Redesigning a nanobody against RelE

The target is the bacterial translation repressor RelE: MSYTVVLTNPAKKQIRKLPRSVQEQIIFMLEGLSEDPRPYHSTKLVGHQTAWRIKVGQYRVIYDIFDAELVVSVVRAAHRREVYR

The starting nanobody, numbered sequentially along its chain: QVQLVESGGGSVQAGGSLRLSCAASGYTSSIRSYGWFRQAPGKEREGVAALLVKSGITYYADSVKGRFTVSLDNAKNTVYLQMNSLKPEDTALYYCAADSILLYPSIDPEDYEYWGQGTQVTVSA

Structure prediction before any mutation:
Amino acid sequence: MSYTVVLTNPAKKQIRKLPRSVQEQIIFMLEGLSEDPRPYHSTKLVGHQTAWRIKVGQYRVIYDIFDAELVVSVVRAAHRREVYR
Amino acid sequence: QVQLVESGGGSVQAGGSLRLSCAASGYTSSIRSYGWFRQAPGKEREGVAALLVKSGITYYADSVKGRFTVSLDNAKNTVYLQMNSLKPEDTALYYCAADSILLYPSIDPEDYEYWGQGTQVTVSA
């Protein structure tokens, strides 16, 4: 079962601001979500119906999983320190 | 740091064919998607066709589906647009675009990071 992985406009803008090597690492991880949207190292966010988080180095990627539509919607990509700002 | 150069444009009678080429250079290993776009005078730039590099999955605007084919020679970093059964309505400046973060074939021009300067296609009745 294969999911379509899409980037929201805010997530695209956030990823484009990151160093090129970080962009590549994030995109590589996101490609894997099409085959497995809940990889071993992902975490479901408490208090959210569909939201998940995965770590990519010092960065965090937040995405929603919509199983009925077979869609993963990436909503945020930010450095871990920006979580407290 | 990706450069895109389009070629193959020209004039053709309705019903004819043209093949556009887009040669990519620079950091081409980062490219994940190519797109073809067009803009006629007085109109907004519109998507024509897109291709994901890794999977080969393509998507076409309804107006060109069945007539245009996008393809990639990844060894040459060159993407092609084969345009058959051309109509006067296909007259436009055609642009090649590329992006390093797309995970689906998009024909939305706002999704693309790199752009060529365009090649003119003119289809006469």

Every structure and binding outcome here comes from computation rather than experiment.

1. Would dropping the mutant with S100→N, L103→V and D111→Y mean missing a better binder? All three positions lie in the nanobody's CDR3, and their contacts are unknown because the starting design has no reliable placement on RelE. No, drop it: predicted binding declines. The mutant cannot be placed either, so there are no contacts to explain why, and the start remains the working design.

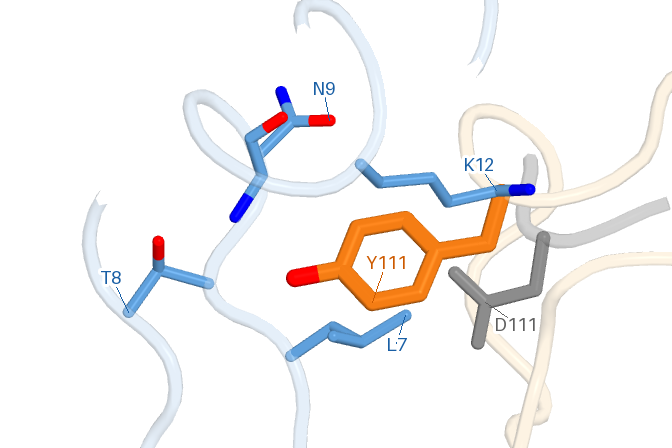
D111→Y near the target's L7, T8, N9 and K12, with the old side chain gray, the new one orange and target residues blue. In every panel, a dashed line is a polar contact in that particular model; a bond that most other predictions lack is treated as absent in the text.

2. Do R32→F in CDR1 and K54→A in CDR2 reduce affinity for the target? Neither original residue has a known partner. Yes, they reduce predicted affinity, and both are discarded. The pair removes two positive charges, but with the binding position still uncertain, we cannot tell whether that is the cause.

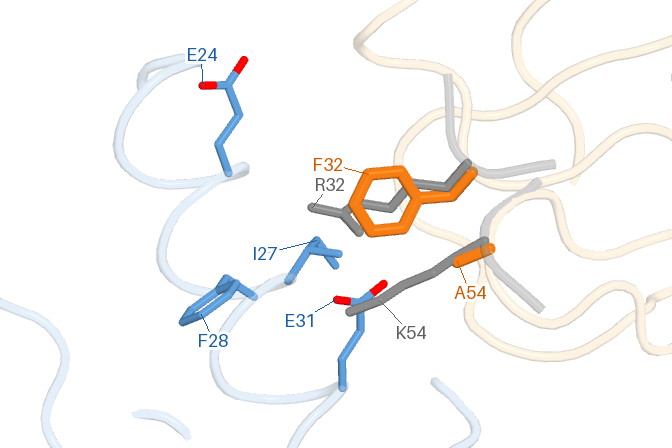
R32→F and K54→A beside the target's E24, I27, F28 and E31.

3. After S30→G and S33→A, does binding go down? These CDR1 serines have no established contacts, and each change removes a hydroxyl group. No, predicted binding stays about level. The nanobody still finds no convincing place on RelE, and the working design is unchanged.

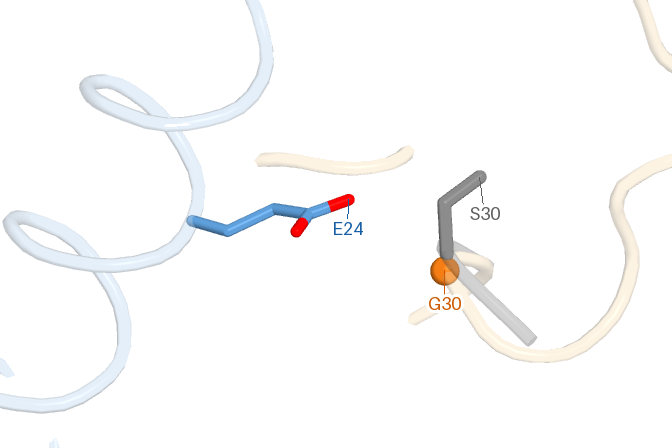
S30→G with the target's E24.

4. Is the mutant with I101→T and D111→A an upgrade or a downgrade? It makes one CDR3 residue more polar and strips the charge from another, neither with known contacts. A predicted downgrade, so it is set aside. Its placement is too uncertain to suggest a reason.

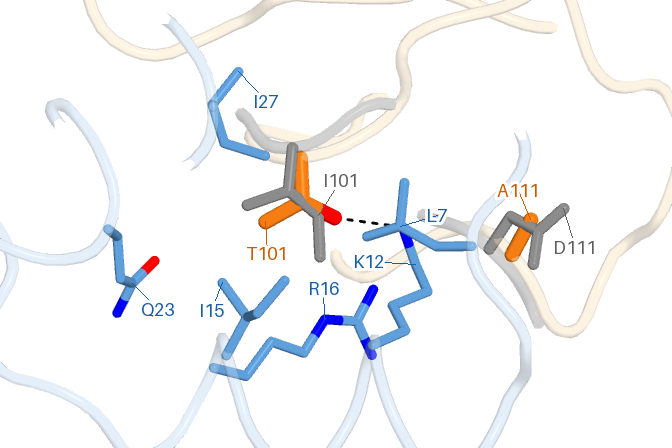
I101→T and D111→A near the target's L7, K12, I15, R16, Q23 and I27.

5. Are S30→N, L103→I and Y104→S a good idea or a bad one for binding? The first is in CDR1 and the others in CDR3, again with no known partners. A good idea: predicted affinity rises sharply, and this becomes the working design. The nanobody now docks convincingly. N30 hydrogen-bonds to the target's E24, I103 nestles against its V5, L7, L30 and E31, and S104 just grazes its V5 and V6. Isoleucine may fit this largely hydrophobic patch between strand and helix, and losing the bulky tyrosine may make room, but no single change can claim the credit.

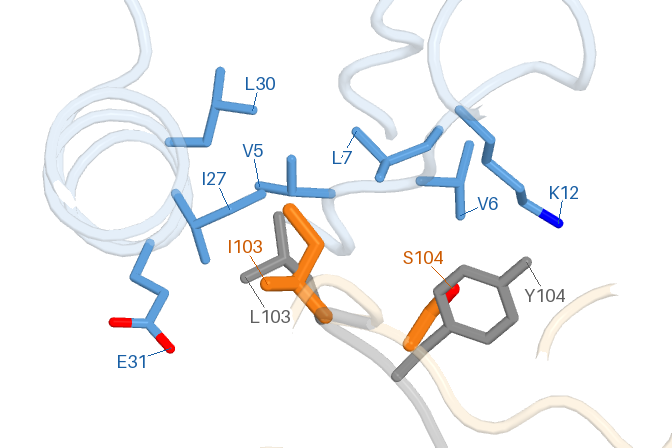
L103→I and Y104→S with the target's V5, V6, L7, K12, I27, L30 and E31.

6. Would passing over I101→V with E113→D cost us a better binder? In CDR3, I101 rests against the target's L7, K12, I15, R16 and I27, while E113 forms salt bridges with its R16 and R20. No, pass it over: predicted binding falls steeply, and the docking becomes unreliable. Each change keeps the chemistry but removes one carbon, so valine may underfill its site, aspartate may fall short of the arginines, or both.

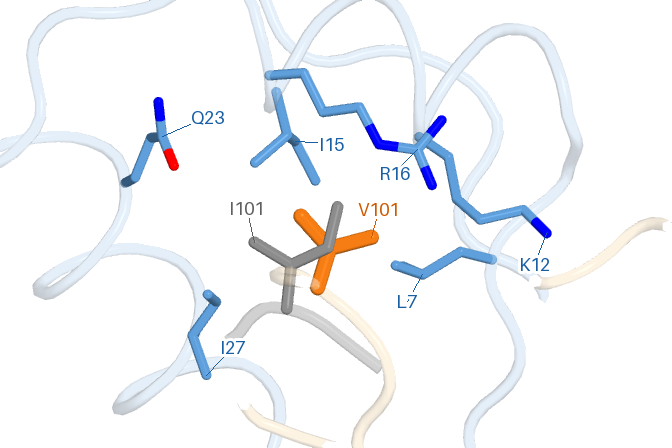
I101→V among the target's L7, K12, I15, R16, Q23 and I27.

7. Do I101→V, S104→V and E113→Q lower affinity? I101 fills the site around the target's L7, I15 and I27, S104 grazes its V5 and V6, and E113 pairs with its R16 and R20. Yes, predicted affinity is far lower, with no dependable placement, and the mutant is rejected. Glutamine keeps glutamate's length but loses the charge that salt bridges need. Still, I101→V appears in both this mutant and the previous one, and could account for both losses.

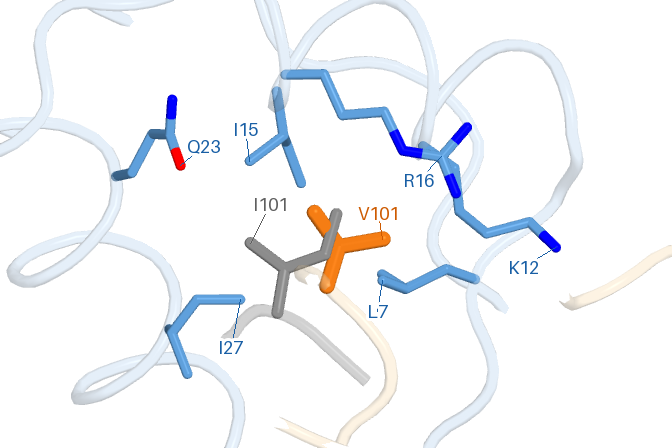
I101→V in this mutant, with the target's L7, K12, I15, R16, Q23 and I27.

8. Does binding fall after S100→T, L102→F and I103→L? In CDR3, S100 hydrogen-bonds to the target's R20, L102 brushes its K12, and I103 covers the patch around its V5, L7 and L30. Yes, predicted binding falls a long way, so none is kept. The nanobody no longer settles on the target. Returning to leucine at 103 moves a branch point and may spoil the fit, though the added bulk at 100 or 102 could also be responsible.

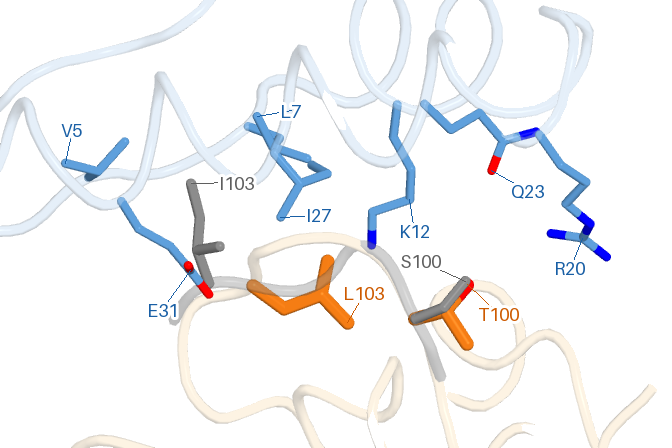
I103→L and S100→T with the target's V5, L7, K12, R20, Q23, I27 and E31.

9. Do Y27→M, I101→Q and D111→S make an upgrade or a downgrade? The nanobody's Y27, in CDR1, has no lasting contact, whereas I101 sits in its largely hydrophobic site. D111 leans on the target's K12, forms a salt bridge with it, and has a backbone hydrogen bond with the target's R16. A large predicted downgrade, and the working design stands. No clear binding position survives, plausibly because glutamine brings a polar group into a greasy site and serine gives up the charge pairing.

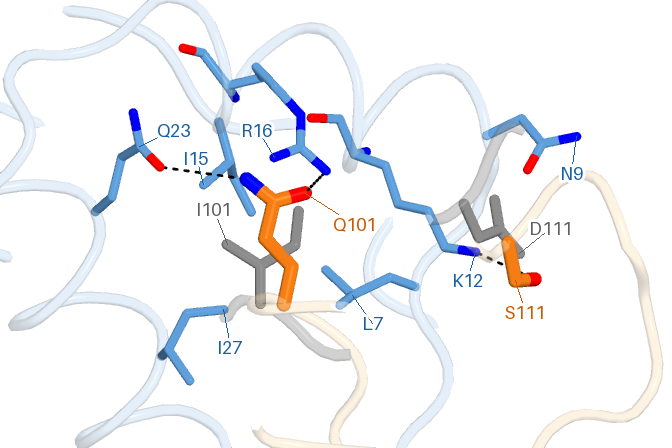
I101→Q and D111→S near the target's L7, N9, K12, I15, R16, Q23 and I27.

10. Is S100→R with S104→T a good idea or a bad one? S100 hydrogen-bonds to the target's R20, and S104 only skims its V5 and V6. Neither, really: predicted binding holds about steady, and the changes are not adopted. R100 lies against the target's R20, bringing two positive charges close together. T104 makes firmer contact with the target's V6, and the nanobody's R32 gains a salt bridge to its E24. These gains may offset the repulsion and the lost hydrogen bond.

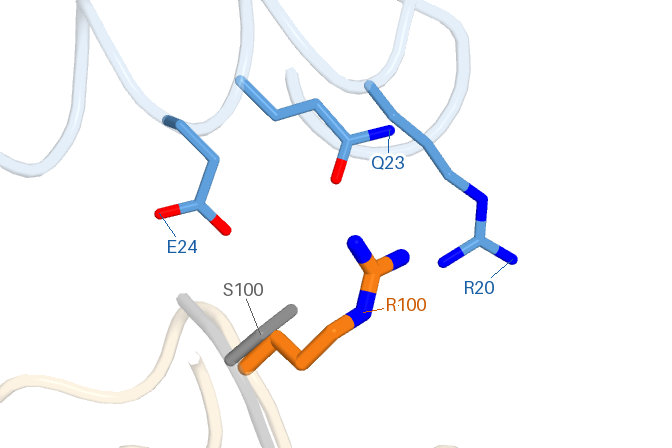
S100→R beside the target's R20, Q23 and E24.

11. Would discarding N30→L, I103→L and E113→D mean overlooking a better binder? N30 hydrogen-bonds to the target's E24, I103 meets its V5, L7, L30 and E31, and E113 bridges to its R16 and R20. No, discard them: predicted binding drops heavily and the docking turns uncertain. A leucine side chain cannot make N30's hydrogen bond, and the other two changes have each appeared in an earlier steep loss. All three are suspects.

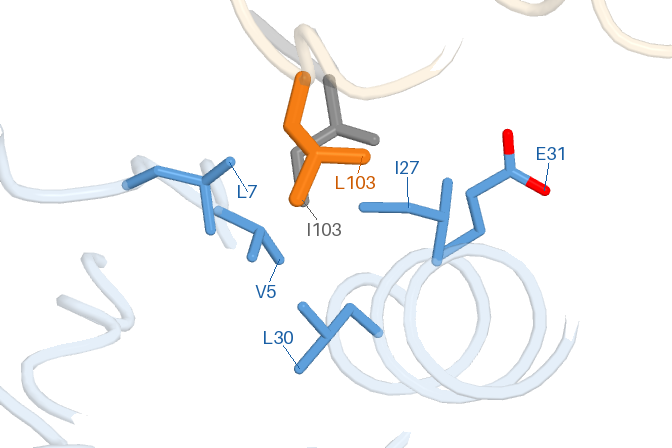
I103→L with the target's V5, L7, I27, L30 and E31.

12. Do R32→A and S100→K weaken binding? R32 lies along the target's I27 and E31 and forms a salt bridge with the latter, while S100 hydrogen-bonds to the target's R20. Yes, predicted binding is much weaker, with no trustworthy placement, and the pair is dropped. Alanine offers neither arginine's reach nor its charge. Since mutant 10 tolerated a positive residue at 100, losing R32 seems the likelier cause, although lysine need not behave like arginine.

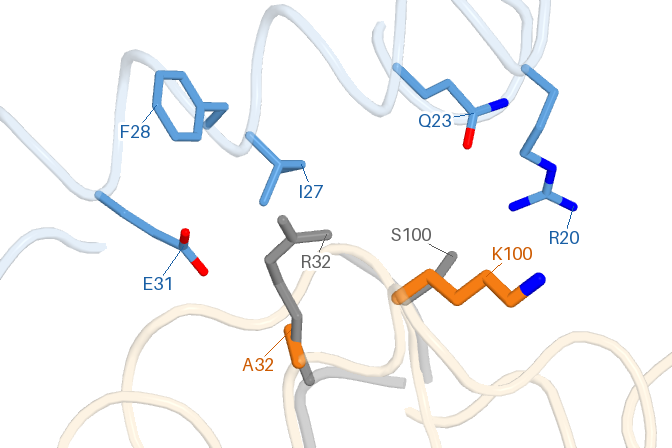
R32→A and S100→K with the target's R20, Q23, I27, F28 and E31.

13. With S100→Y, I103→E and D111→W, does binding go down? The old residues engage the target's R20, its patch around V5 and L30, and its K12 and R16, respectively. Yes, predicted binding goes far down, and nothing is carried forward. The mutant cannot be placed with any certainty. Glutamate would put a negative charge on a hydrophobic surface next to the target's acidic E31, and the two aromatic residues would replace small polar partners with bulk.

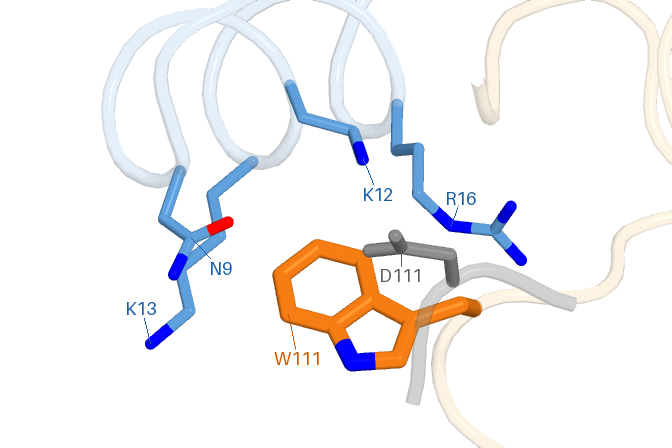
D111→W near the target's N9, K12, K13 and R16.

14. Is I101→Y with L102→Y an upgrade or a downgrade? I101 is surrounded by the target's L7, K12, I15, R16 and I27, while L102 only brushes its K12. A severe predicted downgrade, also rejected. The docking is again unreliable, perhaps because tyrosine is too large for the site at 101. Smaller, polar and larger replacements there have all accompanied losses, though always alongside other changes.

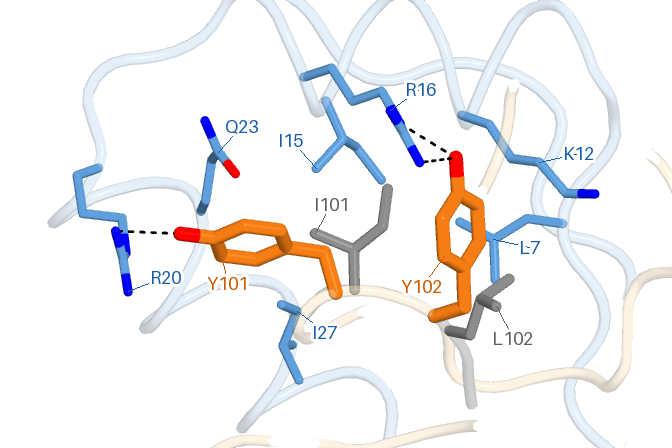
I101→Y and L102→Y with the target's L7, K12, I15, R16, R20, Q23 and I27.

15. Are S29→Y, K54→L and Y114→D a good idea or a bad one? S29 in CDR1 has no persistent contact, K54 in CDR2 grazes the target's E31, and Y114 in CDR3 grazes its R20. A good idea: predicted affinity rises, and this is the new working design. Y29 lies against the target's R20, L54 still only skims its E31, and D114 has no regular partner. The nanobody's E113 also settles against the target's R16, while I103 loses touch with its L30. An aromatic ring suits arginine's flat, charged end, making Y29 a plausible but unproven source of the gain.

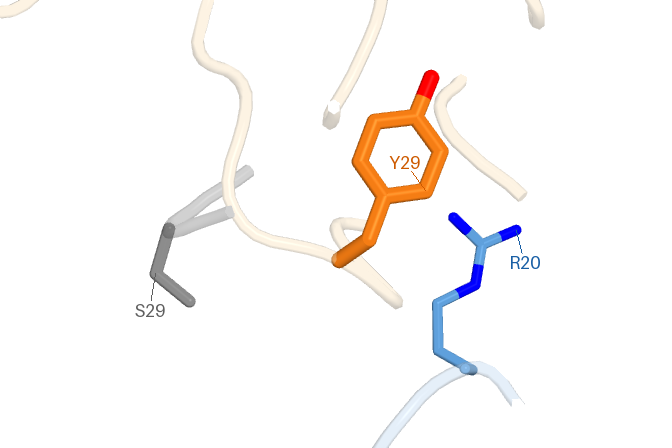
S29→Y beside the target's R20, with the old binder laid onto the new pose.

16. Would dropping L54→R with P105→L mean missing a better binder? L54 makes only glancing contact with the target's E31, and P105 in CDR3 has no lasting partner. Yes, keep it: predicted binding improves, and it becomes the working design. R54 presses against the target's E31 and forms a salt bridge, the likeliest explanation, although L105, still without a partner, could alter the loop's shape. Elsewhere, Y29 reaches the target's E24, and I103 regains its L30 but leaves its L7. D111 and E113 sit less snugly against the target's K12 and R16 but keep their salt bridges.

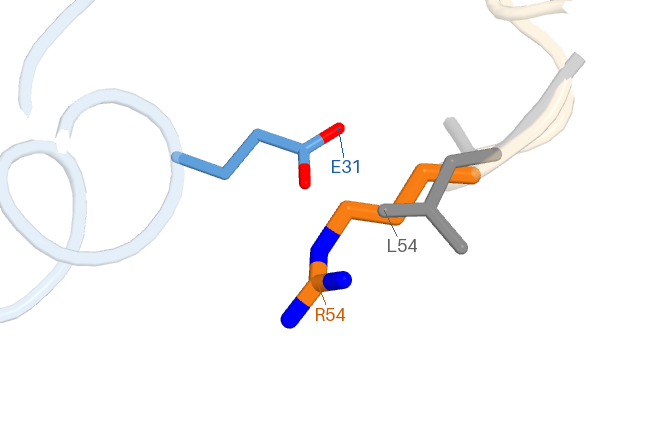
L54→R with the target's E31.

17. Do Y29→D, R54→K and I103→M reduce affinity? Y29 rests on the target's R20 and E24, R54 pairs with its E31, and I103 contacts its V5, L30 and E31. Yes, predicted affinity drops sharply, and the working design stays. D29 holds no contact, K54 merely grazes the target's E31, and S100 loses its hydrogen bond to the target's R20. M103 does reach the target's V5, L7, I27 and L30, so the losses at 29 and 54 may matter more. Lysine also only grazed E31 earlier, suggesting that positive charge alone is not enough at 54.

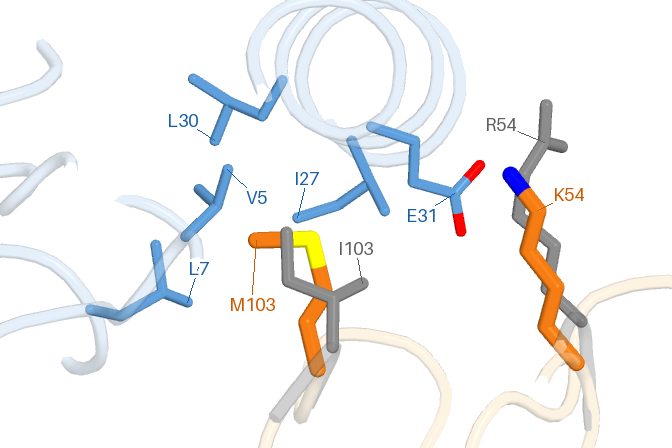
I103→M and R54→K with the target's V5, L7, I27, L30 and E31.

The best design overall is mutant 16, which docks convincingly and is predicted to bind far better than the start. It carries S29→Y, S30→N, K54→R, L103→I, Y104→S, P105→L and Y114→D.

Its sequence is: QVQLVESGGGSVQAGGSLRLSCAASGYTYNIRSYGWFRQAPGKEREGVAALLVRSGITYYADSVKGRFTVSLDNAKNTVYLQMNSLKPEDTALYYCAADSILISLSIDPEDYEDWGQGTQVTVSA

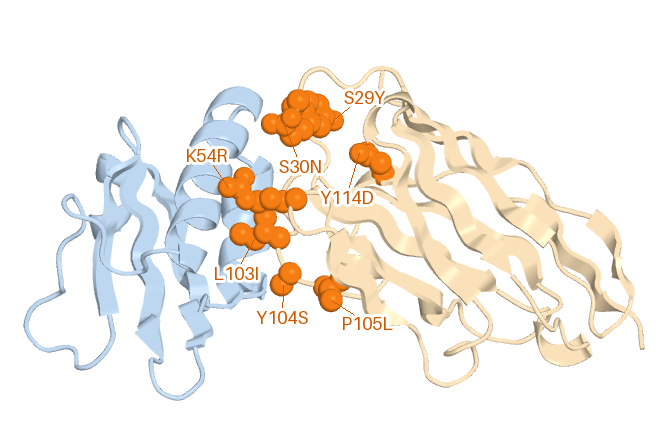
The final complex, with the target pale blue, the binder pale orange and side chains that differ from the start as orange spheres.

What does RelE want from a binder? The predictions favor a hydrophobic center in CDR3, with isoleucine at 101 against the target's L7, I15 and I27, and isoleucine at 103 against its V5 and L30. Around that center they favor complementary charges. The nanobody's D99, D111 and E113 pair with the target's basic K12, R16 and R20, while its R32 and R54 pair with the acidic E24 and E31. Y29 adds an aromatic face over the target's R20 and E24, and the small polar N30 and S100 hydrogen-bond to E24 and R20, respectively.

The predictions argue against resizing I101, putting polar or charged groups at 101 or 103, shortening or neutralizing E113, and removing the charge at 32 or 111. Even swaps that look conservative, such as leucine at 103 or lysine at 54, appear in large predicted losses. Because every mutant combined several changes, these preferences are inferences, and they are safest taken together.